User: The target is a DUF3168 domain-containing protein from Burkholderiales, and the binder is a nanobody.

Target sequence: MLALEAPLKARLQALPQLTGWAVRMGTEHADRRVVPAADVRCAGASVPDRKSGAVMVAPEWQVTLVLRRGDDAAALLDAAMAAVITSLHNWQPGQQGGRGWEPWSLARITEPLLSDDGLTGYELTFSTGARYMGQQ

Starting design: QGQLVESGGGLVQPGGSLRLSCADAGSISSSLGLGWYRQAPGKERELVARIIRGIDTNYADFVKGRFTISRDNAKSTLYLQMNSLKPEDTAMYYCAKLAKSSRSSVGVYWGQGTRVTVSA

Backbone model:
């Protein structure tokens, strides 16, 4: 499922509404103090279908939009959030890491946990899924 | 918001150099973001280079080391220095500016593009 990082990074970086934003994947070494930023992590997976021979693995991907509080924050967040939703909801990643991935679906939007009181943002959670083969 | 006008494209041999310019009749110093994008025929538009927070630069993996983005606020101009050009760099090149379009909204402003052709 972490094979999705590379195509996801390229897709977010192409968004012109994020032109002034750092885009960082969860496995990358990056200066995470730089804001505004889109921080991406895979937050784990559920296993909704455990039929014999194969399982459905449904990871949740979080895109956290973070920036410094200020007069422009609401306008920047709204533009960034709308662009990310337009790009990722129903996005079909196709074959990645030897697996076909279901279209991404926006599951929820939440307030992120931030360690610096001067920061604000939104956390957008998307779900997808792929089949993993088990023993036959 | 002013109009963005790209220039400096043209026909160049592999290994050659071009400098693209993007003039903004407004001011680029007030922008929320600046970047260069490209689009080859039949392909999606892709990032080439951008300026984050006015001074930090970021490049797409395919152009890192060959291209340099810079700005001149006094001239209200964004630049892309392109060296060691390859046939796969052939595309329309666009500059983009992220700026406020009203008191509560943000817009993306594009130039008309300048064509770069790299062929023997």
């Amino acid at each position: 499922m972490l094979a999705l990082e590379a195509p996801l990074k390229a897709r977010l970086q192409a968004l012109p509404q994020l032109t002034g934003w750092a885009v960082r994947m969860g496995t990358e070494h990056a200066d995470r103090r730089v804001v505004p930023a889109a921080d991406v992590r895979c937050a784990g997976a559920s296993v909704p279908d455990r039929k014999s021979g194969a399982v459905m693995v449904a990871p949740e991907w979080q895109v956290t939009l973070v920036l410094r509080r200020g007069d422009d924050a609401a306008a920047l967040l709204d533009a960034a959030m709308a662009a990310v939703i337009t790009s990722l909801h129903n996005w079909q990643p196709g074959q990645q890491g030897g697996r076909g991935w279901e279209p991404w679906s926006l599951a929820r939007i939440t307030e992120p946990l931030l360690s610096d009181d001067g920061l604000t943002g939104y956390e957008l959670t998307f779900s997808t899924g792929a089949r993993y083969m088990g023993q036959q | 918001q002013g109009q963005l006008v790209e220039s400096g494209g043209g026909l160049v041999q592999p290994g050659g150099s071009l400098r693209l310019s993007c003039a903004d009749a407004g001011s680029i110093s007030s922008s929320l973001g600046l970047g260069w994008y490209r689009q080859a025929p039949g392909k999606e538009r892709e990032l080439v280079a951008r300026i984050i927070r006015g001074i930090d630069t970021n490049y797409a993996d395919f152009v890192k080391g060959r291209f340099t983005i810079s700005r001149d606020n006094a001239k209200s101009t964004l630049y892309l220095q392109m060296n060691s050009l390859k046939p796969e760099d052939t595309a329309m090149y666009y500059c983009a500016k992220l700026a406020k379009s009203s008191r509560s909204s943000v817009g993306v402003y594009w130039g008309q593009g300048t064509r770069v052709t790299v062929s023997a």

How does this design sit on the target?

Reply: The structures are computed, and so is every verdict on whether binding rises, falls or holds. Numbering runs sequentially along each chain, not by an antibody scheme.

The nanobody covers a target loop, Leu15 to Gly20, and nearby helices. In its framework, Tyr37 rests on target Ala14 and hydrogen-bonds to Thr19, while Leu47 and Trp110 lie against target Gln13 and Pro16, respectively. CDR1 sets Leu32 on target Leu76. From CDR2, Arg50 hydrogen-bonds to the target backbone at Leu18 and Trp21, and Ile52 covers target Gly20 and Trp21. CDR3 meets target Pro16, Gln17 and Ala75, and its Lys100 forms a salt bridge with target Asp72.

User: What happens with G33I, N58D and K100R together?

Reply: This variant ranks far worse than the start. Originally, binder Gly33 grazes target Thr19 and Gly20, Asn58 hydrogen-bonds to target Gln13, and Lys100 pairs with target Asp72. The variant has no reliable pose, so its contacts are unknown. Arginine keeps the positive charge, whereas isoleucine adds bulk and aspartate adds a negative charge, but their effects cannot be separated.

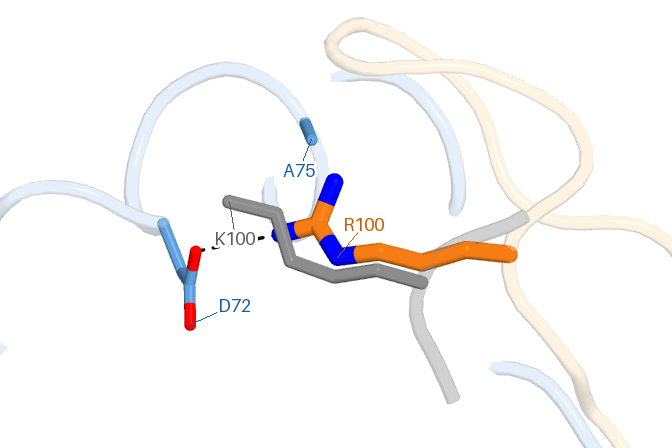
K100R beside target Asp72 and Ala75, with the old side chain gray, the new one orange and target residues blue. These views use one predicted model apiece and draw its polar contacts as dashes; the text follows the consensus of the predictions, so the two can differ.

User: And V108F, in CDR3?

Reply: Predicted affinity is much lower than for the start. Binder Val108 fits against target Pro16 and Gln17, and with phenylalanine the nanobody cannot be placed confidently. The ring may be too large for a spot that suits a compact hydrophobic group.

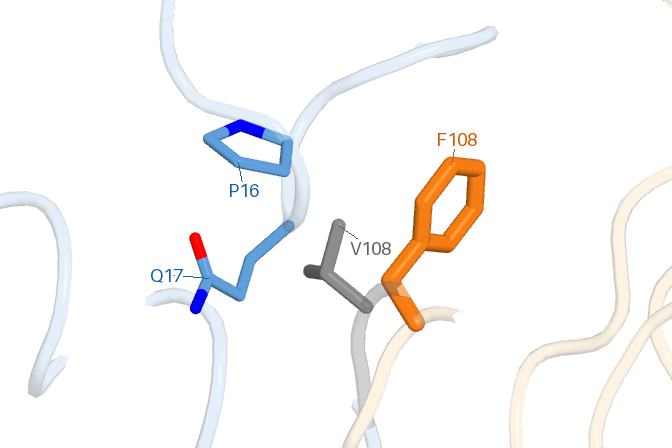
V108F next to target Pro16 and Gln17.

User: How does G33Q do alone?

Reply: It is far inferior to the start by the score. Glycine brings CDR1 close to target Thr19 and Gly20 with no side chain to accommodate. Glutamine yields no dependable pose, which suggests too little room for it, whatever hydrogen bonds it could offer.

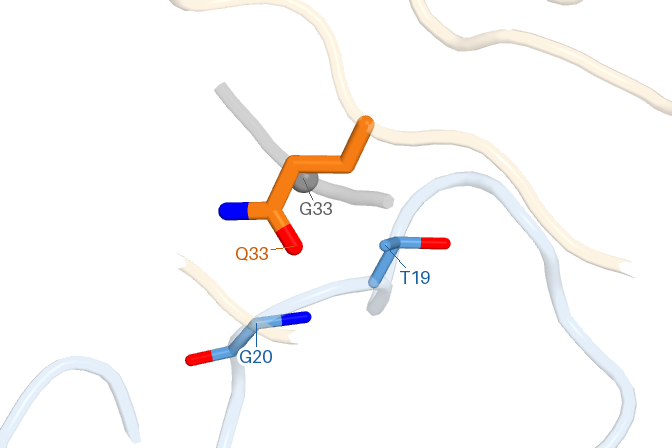
G33Q with target Thr19 and Gly20.

User: What about the smaller substitution G33A?

Reply: It ranks worse than the start, though less severely than glutamine. Only a methyl group is added near target Thr19 and Gly20, yet the placement becomes uncertain. Either space is very tight, or CDR1 may need a backbone shape that glycine adopts more easily.

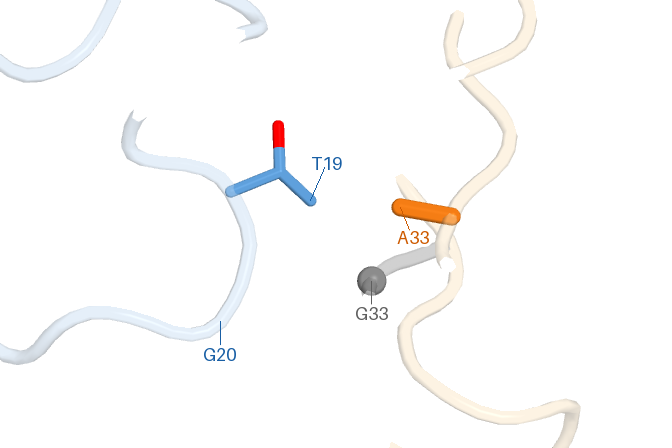
G33A near target Thr19 and Gly20.

User: What does L32S do, one position earlier?

Reply: It is predicted to diminish binding relative to the start. Binder Leu32 leans on Leu76 in a target helix. Short, polar serine probably cannot replace that hydrophobic contact, although no trustworthy pose is available to show it.

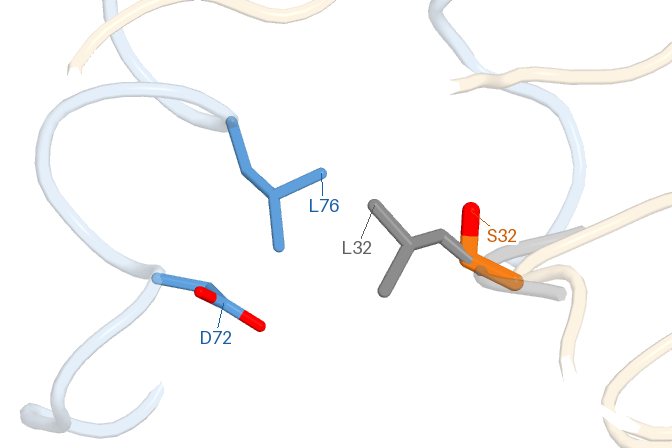
L32S alongside target Asp72 and Leu76.

User: How does G33T compare?

Reply: It ranks far below the start. Glycine's light contact with target Thr19 and Gly20 gives way to an unresolved arrangement. Threonine branches right beside the backbone, which plausibly makes it harder to accommodate than alanine.

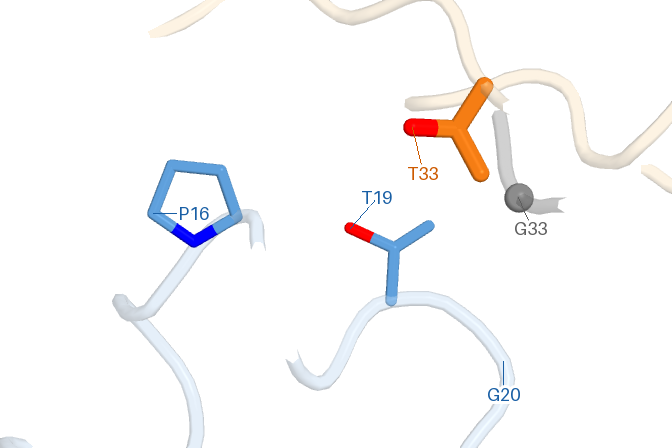
G33T among target Pro16, Thr19 and Gly20.

User: Suppose G33A comes with I52M and S105R.

Reply: That variant is inferior to the start by the score. Beforehand, binder Gly33 skims the target loop, Ile52 covers target Gly20 and Trp21, and Ser105 just reaches target Ala75. The new contacts cannot be assigned. Since G33A alone fares similarly, methionine and arginine show no sign of compensating for it.

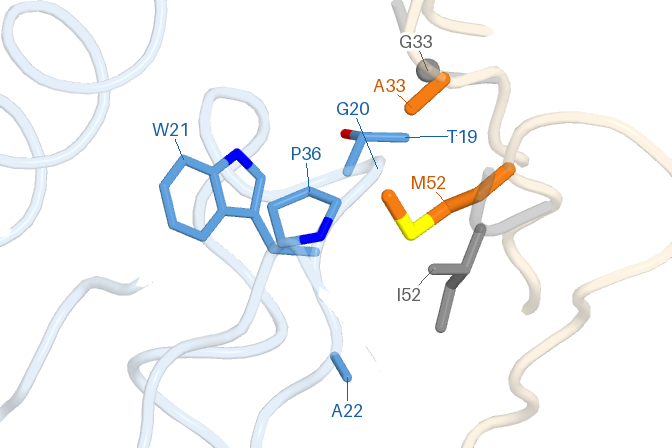
I52M and G33A near target Thr19, Gly20 and Trp21, with the variant laid onto the earlier design's pose.

User: And G33N?

Reply: Predicted affinity falls far below that of the start, and no convincing pose emerges. Asparagine can often adopt backbone shapes typical of glycine, so this result hints that crowding against target Thr19 and Gly20 is part of the problem.

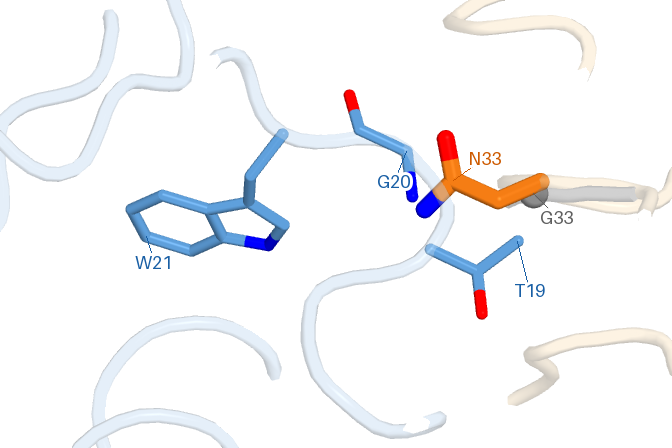
G33N superimposed on the earlier design's pose, beside target Thr19, Gly20 and Trp21.

User: What comes of L98A, V106W and V108Y, all in CDR3?

Reply: Together they rank much worse than the start. Binder Leu98 originally contacts target Gln17, Val106 sits on target Ala75, and Val108 meets target Pro16 and Gln17. Trimming one side chain and enlarging the others may spoil the fit, but the geometry is uncertain and no single substitution can be blamed.

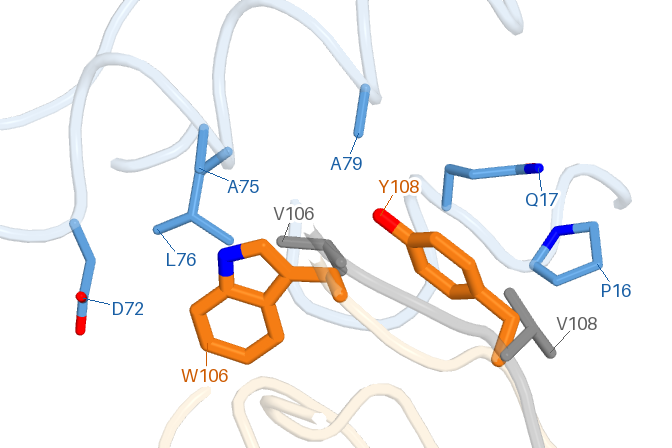
V108Y and V106W with target residues including Pro16, Gln17, Ala75 and Leu76.

User: What about D56Y, in CDR2?

Reply: It is predicted to boost binding greatly over the start, and becomes the running best. Binder Asp56 only brushes target Val34, whereas Tyr56 packs against it. An aromatic ring likely suits that hydrophobic side chain better than a carboxylate, which is costly to shield from water. Binder Leu98 also gains contact with target Leu76.

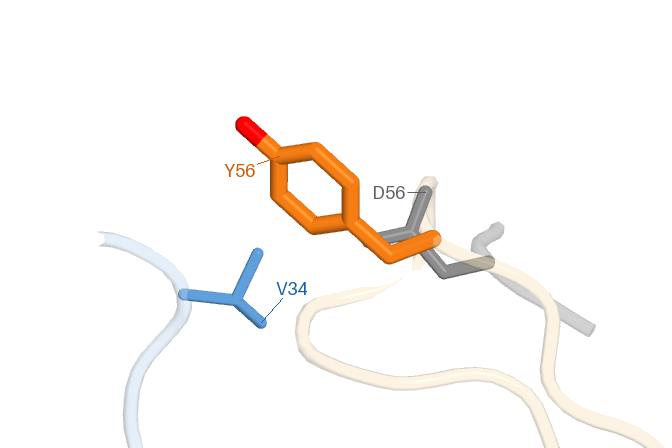
D56Y beside target Val34.

User: With D56Y carried forward, how do R50W, I52Y and V108Y fare?

Reply: They are far inferior to the running best by the score. There, binder Arg50 hydrogen-bonds to the backbone of target Trp21 and touches Val23, Ile52 spans target Gly20 to Ala22, and Val108 meets target Pro16 and Gln17. The variant cannot be positioned reliably. Losing arginine's hydrogen bond or crowding the interface with rings could each contribute.

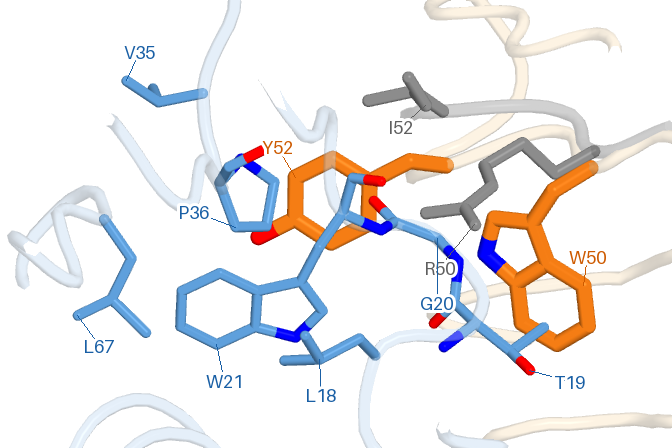
I52Y and R50W overlaid on the earlier design's pose, near target Leu18, Thr19, Gly20 and Trp21.

User: And I52M, Y56D and G107A?

Reply: Predicted affinity is much lower than for the running best, with no credible pose. Y56D removes the ring from target Val34, undoing a large gain, which may be explanation enough. Methionine also replaces the isoleucine lying across target Gly20 to Ala22, while binder Gly107 has no steady target contact to lose. Their shares remain unknown.

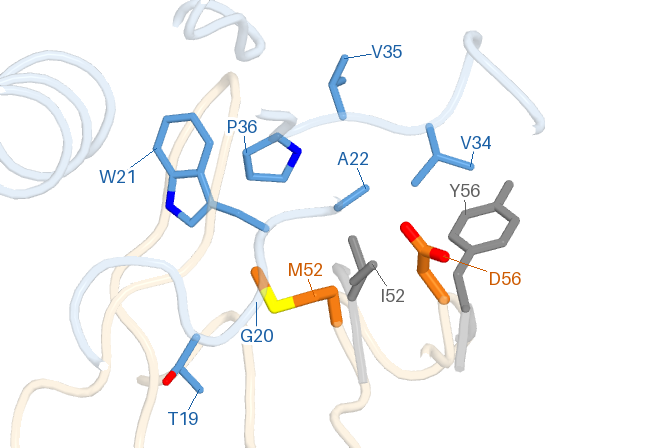
I52M and Y56D placed on the earlier design's pose, with target Gly20, Trp21, Ala22 and Val34.

User: What does G33A do now that the binder has Tyr56?

Reply: It ranks far worse than the running best. Replacing the glycine beside target Thr19 and Gly20 again leaves the pose in doubt. Better packing elsewhere apparently does not make a methyl group acceptable here.

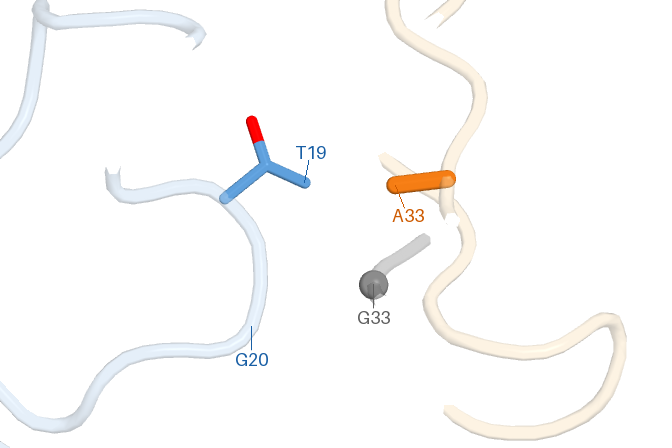
G33A shown against target Thr19 and Gly20.

User: How about L34F, I52Y and L98V?

Reply: This variant is superior by the score and becomes the running best. The pose shifts. Binder Tyr52 lies on target Thr19 and Gly20, where isoleucine covered Gly20 to Ala22. Binder Val98 meets target Pro16, whereas leucine met Thr19 and Leu76. Binder Leu34 grazed target Thr19, but Phe34 has no steady target contact.

Elsewhere on the binder, Tyr37 gains packing on target Pro16 but loses its hydrogen bond to Thr19. Glu44 forms a salt bridge with target Arg11, Arg50 exchanges a backbone hydrogen bond at target Trp21 for one at Leu15, and Leu32 loses its packing on target Leu76. The benefit may come from this overall reseating, and no substitution can take sole credit.

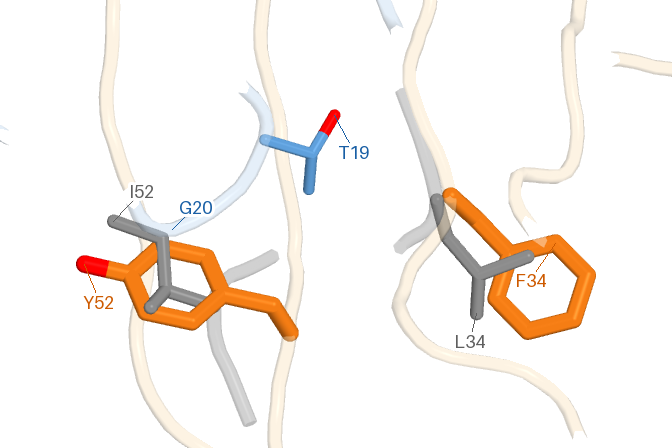
I52Y and L34F near target Thr19 and Gly20, with the old binder laid onto the new pose.

User: Building on that variant, what do L32V, Y52L and S104Y do?

Reply: They are predicted to diminish binding sharply. In the running best, binder Tyr52 covers target Thr19 and Gly20, Leu32 lightly touches target Thr19 and Leu76, and Ser104 skims target Ala75. With no secure pose for the variant, losing the ring at 52 is one possible cause, alongside a shorter side chain at 32 and added bulk at 104.

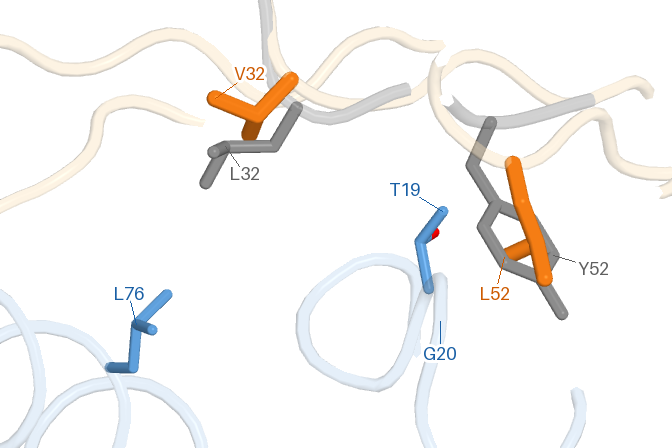
Y52L and L32V mapped onto the earlier design's pose, with target Thr19, Gly20 and Leu76.

User: And S104I alone?

Reply: Predicted affinity is essentially unchanged, so the running best keeps serine. Both side chains make only glancing contact with target Ala75, suggesting that the extra hydrophobic surface finds little to pack against.

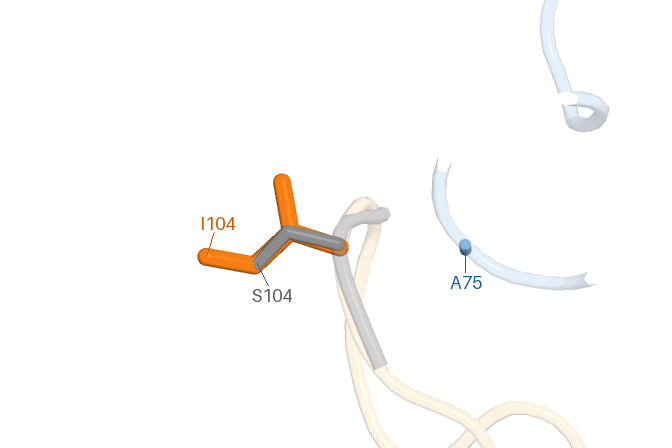
S104I next to target Ala75.

User: Which design is best overall, and what does this target want from a binder?

Reply: The design carrying L34F, I52Y, D56Y and L98V ranks best, far better than the start, and its interface is predicted with moderate confidence.

Final sequence: QGQLVESGGGLVQPGGSLRLSCADAGSISSSLGFGWYRQAPGKERELVARIYRGIYTNYADFVKGRFTISRDNAKSTLYLQMNSLKPEDTAMYYCAKVAKSSRSSVGVYWGQGTRVTVSA

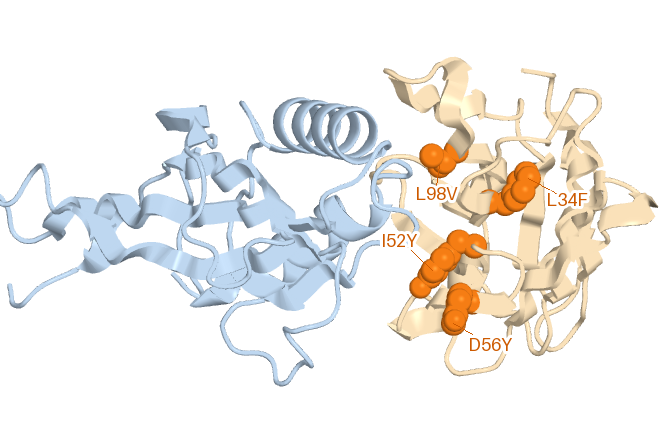
The whole final complex, with the target pale blue, the binder pale orange and side chains that differ from the start as orange spheres.

The predictions favor surrounding target Pro16 with the binder's aromatic Tyr37 and Trp110 and compact Val98 and Val108. Binder Tyr52 covers target Thr19 and Gly20, Leu47 rests on target Gln13, and Val106 fits the target helix at Ala75, Leu76 and Ala79. For polar contacts, binder Arg50 hydrogen-bonds to target Thr19 and the backbone of Gln13 and Leu15, while Glu44 and Lys100 complement the charges of target Arg11 and Asp72.

They also favor tyrosine over aspartate at binder position 56, the one gain traced to a single substitution, although its packing on target Val34 is not among the final pose's main contacts.

Above all, they favor keeping binder Gly33, where every replacement tried ranks worse. Phenylalanine at binder position 108 and serine at 32 are also disfavored, at least in the starting design, and tyrosine at 108 appears only in combinations that rank far worse.